A tryptophan in a loop of C-factor, from Trametes, lies at the heart of the site this nanobody is modelled against.

Target sequence: MASKKTIVHVSSTGGSLGSIERVGARLVSYGMSKTALNMLARKQQAERPDFTILTVCPGWVKTGLGGDAAPLEPSESVAGLMKIITSATESDKGKYVRYNGEIIPW

Starting nanobody: QVQLQESGGGLVQAGGSLRLSCAASGNPLGDENDGWYRQAPGKEREFVAAIEADGFLYYADSVKGRFTISRDNAKNTVYLQMNSLKPEDTAVYYCASSFNSYWGQGTQVTVSS

All structures and binding effects here come from computation, not measurement. Numbering runs sequentially along each chain, not by an antibody scheme.

The tryptophan is target W60, initially met by binder N33, A50, E52 and Y58. Each candidate is made from the incumbent, the best design so far, and compared with it. Mutations are always in the binder.

Problem: In CDR1, binder P28 forms a backbone hydrogen bond with target R26. What does P28D do?

Solution: The mutation is predicted to be tolerated, with no gain, so the incumbent stays. D28 finds no lasting partner, and binder E32 loses its contact with target L27. An acid near an arginine does not guarantee a salt bridge.

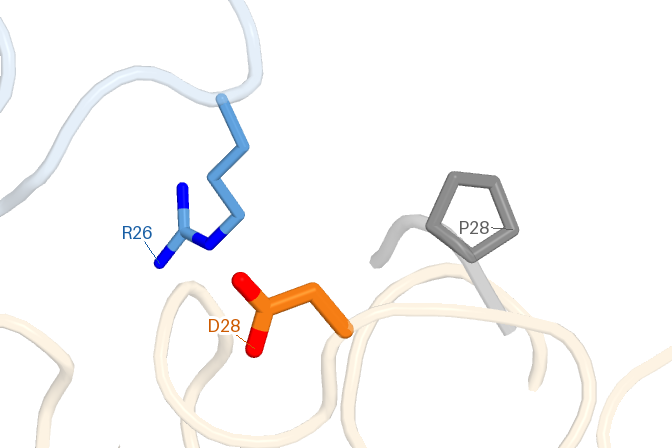
P28D is shown beside target R26, with the old side chain gray, the new one orange and the target blue. The close-ups each come from a single predicted structure, whose polar contacts are dashed; the text goes by what most predictions agree on, which may be fewer bonds.

Problem: Also in CDR1, binder L29 has no stable contact, while E32 rests against target L27. How do L29E and E32L fare together?

Solution: Predicted affinity increases, and this candidate becomes the incumbent. E29 hydrogen-bonds to the backbone of target L27 and V28, while L32 lies against target L27 and Y30. Leucine plausibly suits that hydrophobic patch better than glutamate, though either mutation could supply the gain.

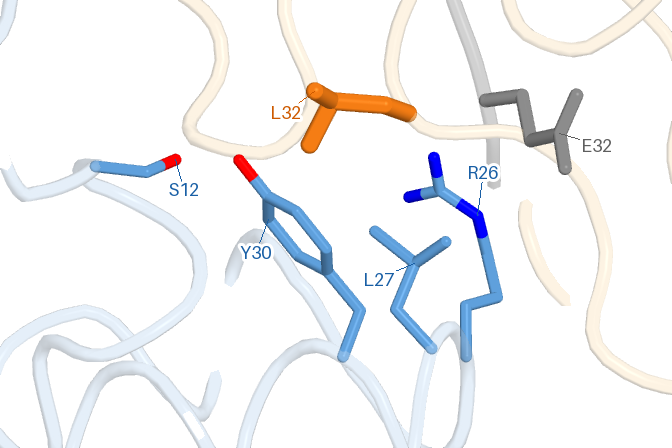
E32L is shown with target R26, L27 and Y30.

Problem: Binder F56, in CDR2, leans on target R98. What follows when F56Y adds a hydroxyl?

Solution: Predicted affinity is essentially unchanged, and F56 stays. The tyrosine keeps the R98 contact, reaches target E102 and hydrogen-bonds to target N100. The new bond may merely repay the cost of displacing water.

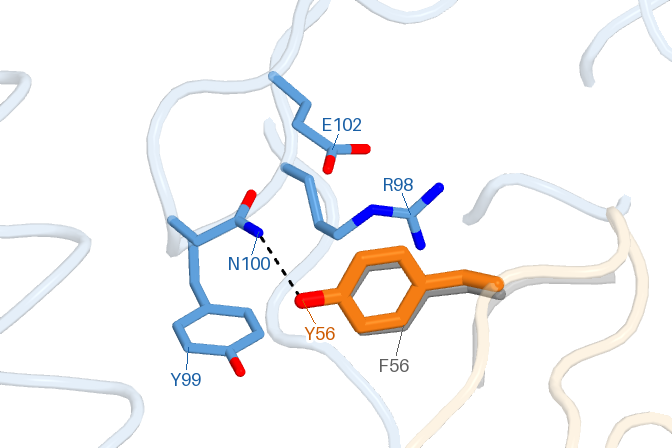
F56Y appears with target R98, N100 and E102.

Problem: Binder D54 in CDR2 touches target T13 and forms a salt bridge with target R98, while binder S98 in CDR3 meets target W60. What comes of D54L with S98I?

Solution: Predicted affinity decreases sharply, and the candidate cannot be placed reliably on the target. Leucine cannot form the salt bridge and isoleucine may crowd W60, so either could be responsible.

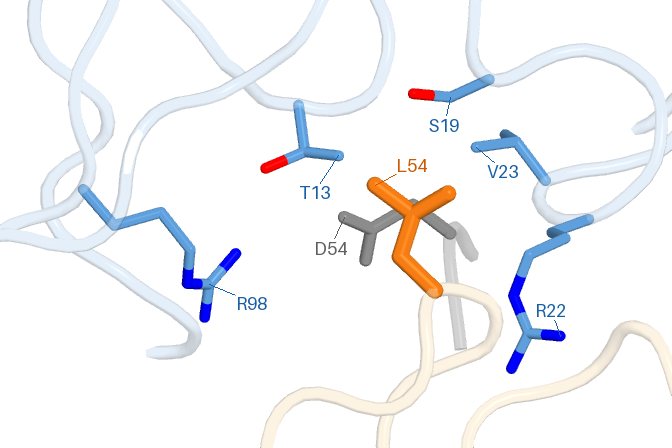
D54L is shown among target T13, R22 and R98.

Problem: Binder N33 in CDR1 sits against target W60, and D54 pairs with target R98. What about aromatic rings at both, N33F and D54W?

Solution: The pair is predicted to be severely damaging. No dependable binding arrangement emerges. Lost charge pairing and excess bulk are both plausible causes.

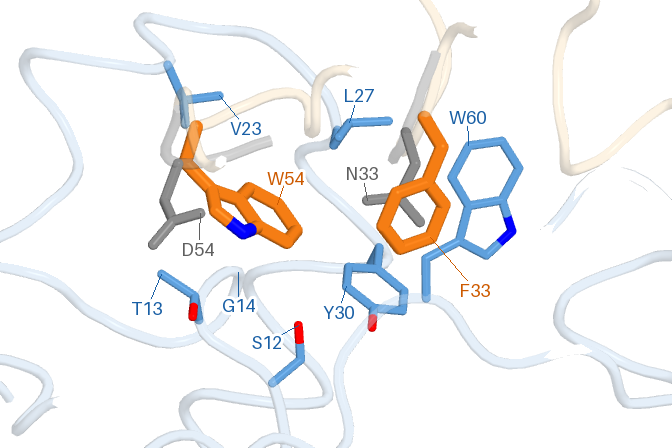
D54W and N33F appear with target T13, V23, L27 and W60.

Problem: Binder E52, in CDR2, touches target G59, hydrogen-bonds to the backbone of target W60 and forms a salt bridge with target R98. How does E52H fare?

Solution: Predicted affinity decreases greatly, leaving the binding geometry uncertain. This lone mutation shows that the position matters, probably because a mostly neutral histidine ring cannot replace a carboxylate beside arginine.

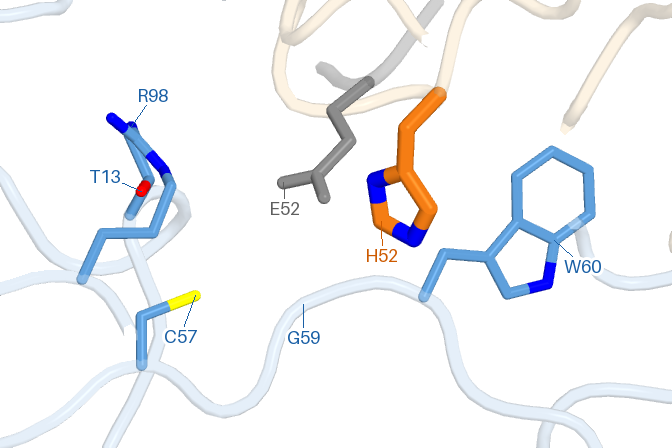
E52H is shown with target G59, W60 and R98.

Problem: In CDR2, binder A50 lies against target W60 and P71, and binder A53 grazes target R22, V23, R26 and L27. What happens with A50L and A53F?

Solution: Together they are predicted to be very damaging, and no convincing complex forms. At least one alanine probably occupies a space too tight for its replacement.

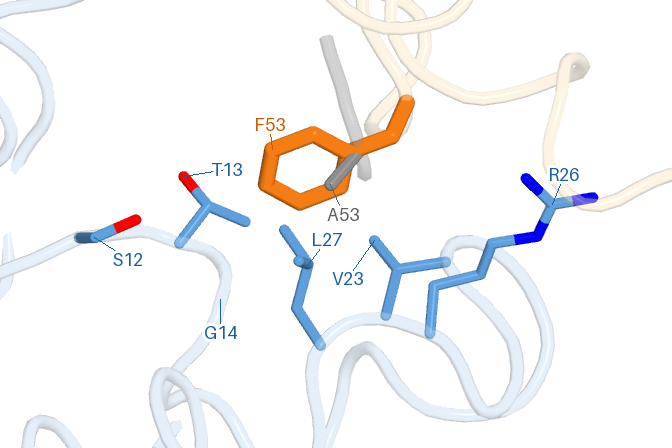
A53F appears among target V23, R26 and L27.

Problem: Binder D34, in CDR1, only brushes target W60. What is the effect of D34S?

Solution: The mutation is predicted to be advantageous and joins the incumbent. Serine also hardly meets W60, so direct contact does not explain the gain. Elsewhere, binder E29 now touches target S29, and binder A53 makes a backbone hydrogen bond to target R26. Removing the charge may help the neighbouring loops settle.

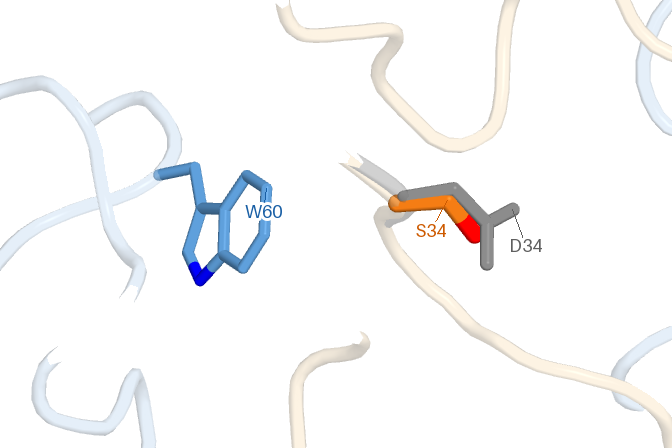
D34S is shown beside target W60.

Problem: Binder G35 in CDR1 skims target W60, and binder S98 rests against it. What do G35Y and S98T do?

Solution: Predicted affinity decreases steeply, with no trustworthy placement of the nanobody. Both mutations add volume near W60, which suggests crowding, although their effects cannot be separated.

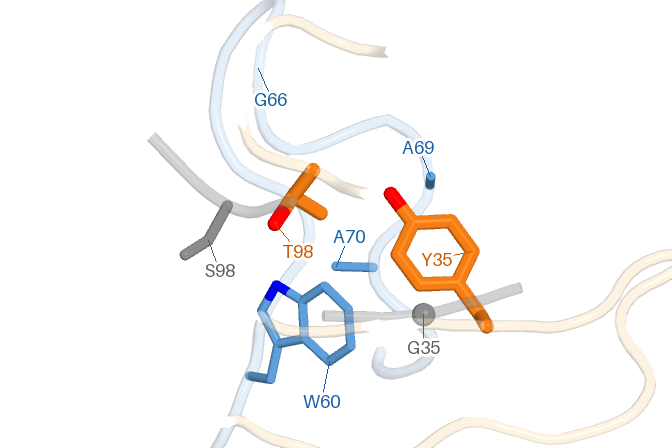
G35Y and S98T appear with target W60, G66, A69 and A70.

Problem: Binder P28 now lacks a stable contact, and G30 lightly touches target R26 and L27. How does CDR1 respond to P28I with G30E?

Solution: Predicted affinity increases, and both mutations are carried forward. I28 lies against target R26 and makes a backbone hydrogen bond to it. E30 contacts target L27 and S29 and hydrogen-bonds to the backbone of target V28, S29 and Y30, while binder E29 lets go of S29. Together the mutations seem to fasten CDR1 along this stretch of the target.

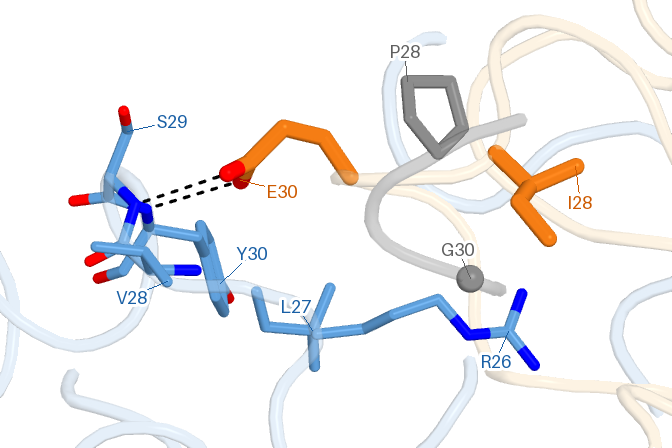
G30E and P28I are shown with target R26 through Y30, the old binder overlaid on the new pose.

Problem: Binder F56 contacts target R98, and binder F99 in CDR3 contacts target L65. What results from F56R with F99M?

Solution: This candidate is predicted to be highly damaging and has no reliable bound structure. The new arginine may repel target R98, and methionine may cover L65 less well than a ring does.

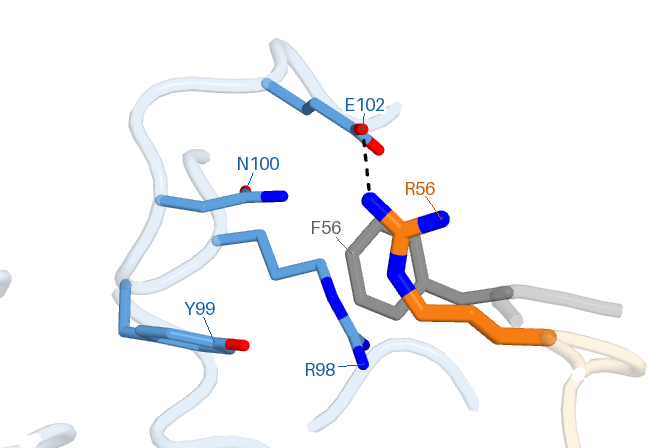
F56R appears with target R98, N100 and E102.

Problem: Binder E29 bonds backbone to backbone with target L27, while binder I51 in CDR2 scarcely reaches target W60. How do E29K and I51L fare?

Solution: There is a large decrease in predicted affinity. Neither new residue holds a contact, binder I28 loses target R26, and binder E30 leaves target L27, despite new contacts from binder A53 and Y58. Lysine could make the same backbone bond, so the cause may be an indirect loop shift from either mutation.

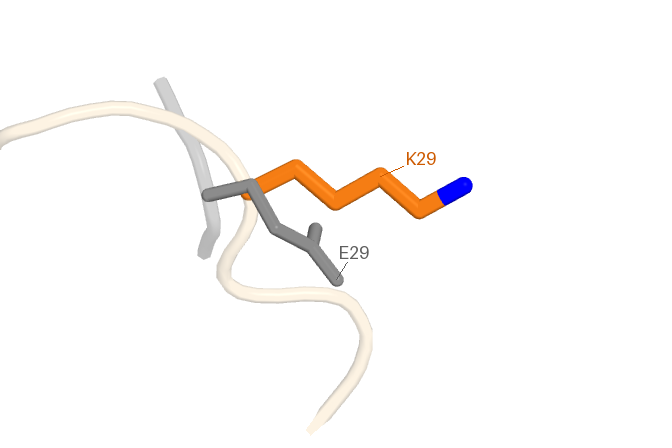
E29K is shown with the old binder overlaid on the new pose and no target residue near enough to draw.

Problem: Binder I28 holds target R26 through packing and a backbone hydrogen bond. What does I28Y change?

Solution: Predicted affinity decreases. Y28 has no lasting contact, binder E30 loses target L27 and V28, and binder D31 loses its backbone bond to R26. Compact, branched isoleucine seems to support the present loop shape better than a long ring does.

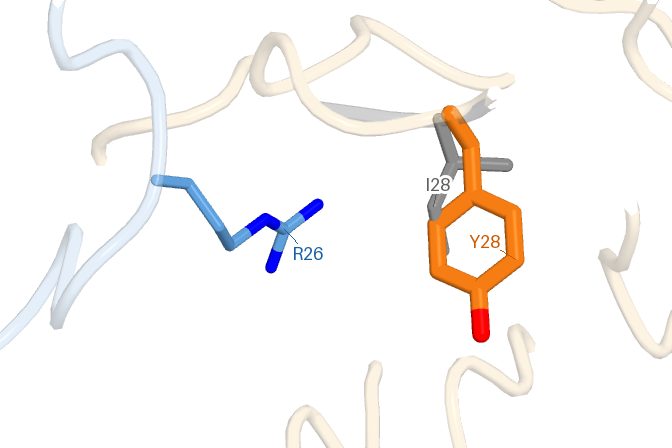
I28Y appears beside target R26.

Problem: Binder S98 sits against target W60. What happens with S98D alone?

Solution: The mutation is predicted to be strongly damaging. D98 still touches W60, yet binder I28 and E30 lose their contacts with target R26 and L27, respectively. A charge may be costly to bury beside the tryptophan, though the local contacts do not explain the losses in CDR1.

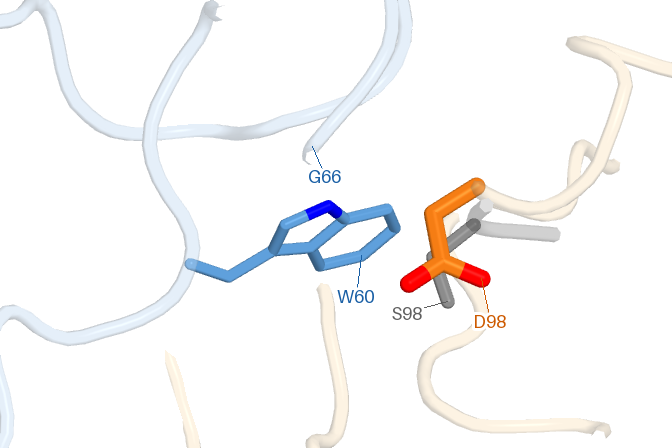
S98D is shown with target W60 and G66.

Problem: Binder E30 engages target L27 through Y30, and binder L32 lies against target V23 and L27. What follows from E30G with L32T?

Solution: Predicted affinity decreases substantially. Both new residues merely graze target R26, and binder framework residues R71 and N73 lose their bonds to the backbone of target R22. The likely cost is giving up hydrogen bonding and hydrophobic cover at once, in unknown shares.

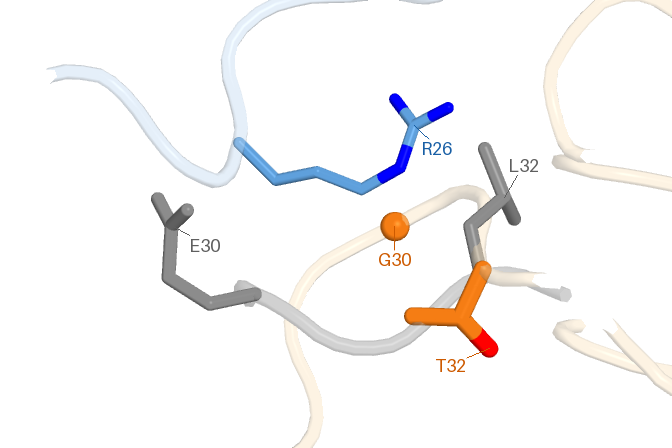
E30G and L32T appear with target R26, the old binder overlaid on the new pose.

Problem: Binder I28 rests on target R26, and binder F99 on target L65. How does I28D with F99Y compare?

Solution: The combination is predicted to be damaging. D28 again finds no steady partner, binder Y99 only brushes target Y30, and binder E30 loses its bonds to target V28 and S29. New hydrogen bonds from binder Y37 and N73 to target K62 and R26 apparently do not compensate. Aspartate was tolerated in place of proline, but here it removes isoleucine's packing; F99Y may also contribute.

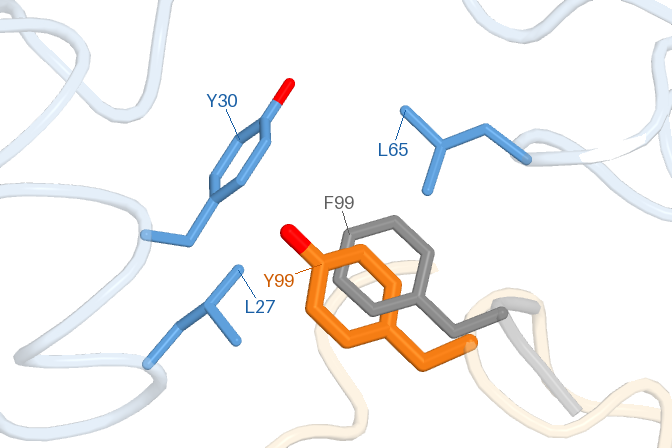
F99Y is shown with target L27, Y30 and L65.

Problem: Binder E30 bonds to the target backbone from V28 to Y30. Binder Y58, in CDR2, bonds to the backbone of target W60 and covers target P71 and L72. What do E30G and Y58E do?

Solution: Predicted affinity decreases heavily, and no credible complex is found. Weakening two separate patches is a likely cause, but neither mutation is tested alone.

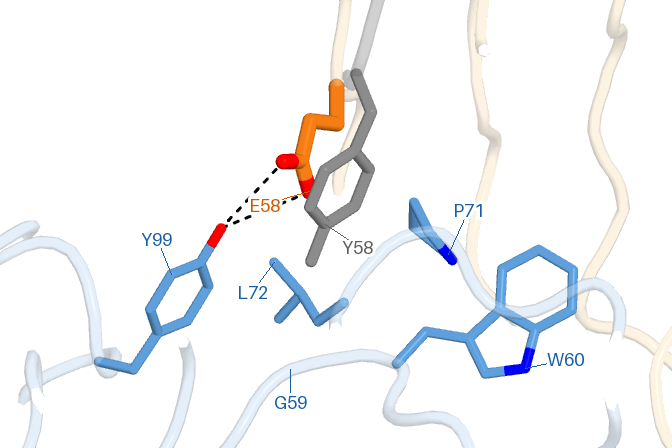
Y58E appears with target W60, P71 and L72.

The best design overall is the last incumbent, carrying P28I, L29E, G30E, E32L and D34S, all in CDR1. Its predicted affinity is far above that of the start, and confidence in its modelled interface is moderate.

Final nanobody: QVQLQESGGGLVQAGGSLRLSCAASGNIEEDLNSGWYRQAPGKEREFVAAIEADGFLYYADSVKGRFTISRDNAKNTVYLQMNSLKPEDTAVYYCASSFNSYWGQGTQVTVSS

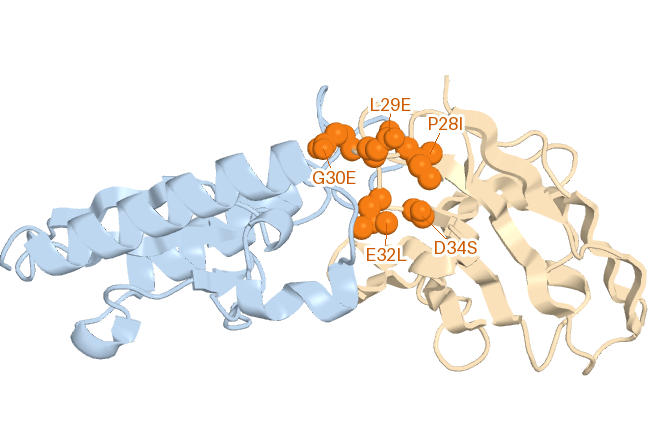
The whole final complex is shown with the target pale blue, the binder pale orange and the side chains that differ from the start as orange spheres.

Against this target, the predictions favor a CDR1 that follows target R26 through Y30. That means isoleucine at binder position 28 against the arginine, glutamates at 29 and 30, with the latter bonding to the target backbone, and leucine at 32 over target V23 and L27. These arrived in pairs, whereas the preference for serine over aspartate at binder position 34 is shown on its own.

Around target W60, they favor small, uncharged binder residues: N33, G35, A50 and S98. Target R98 is best met by the binder's acids E52 and D54, with phenylalanine or tyrosine at 56. The binder's aromatic Y37, F47, Y58 and F99 cover the target loop from L65 to L72.

The predictions argue against replacing the acid at binder position 52, putting aspartate at 98 or swapping I28 for tyrosine. Paired mutations also caution against added bulk near target W60 or at binder position 53, loss of the acids at binder positions 30 and 54, and positive charge at binder positions 29 and 56.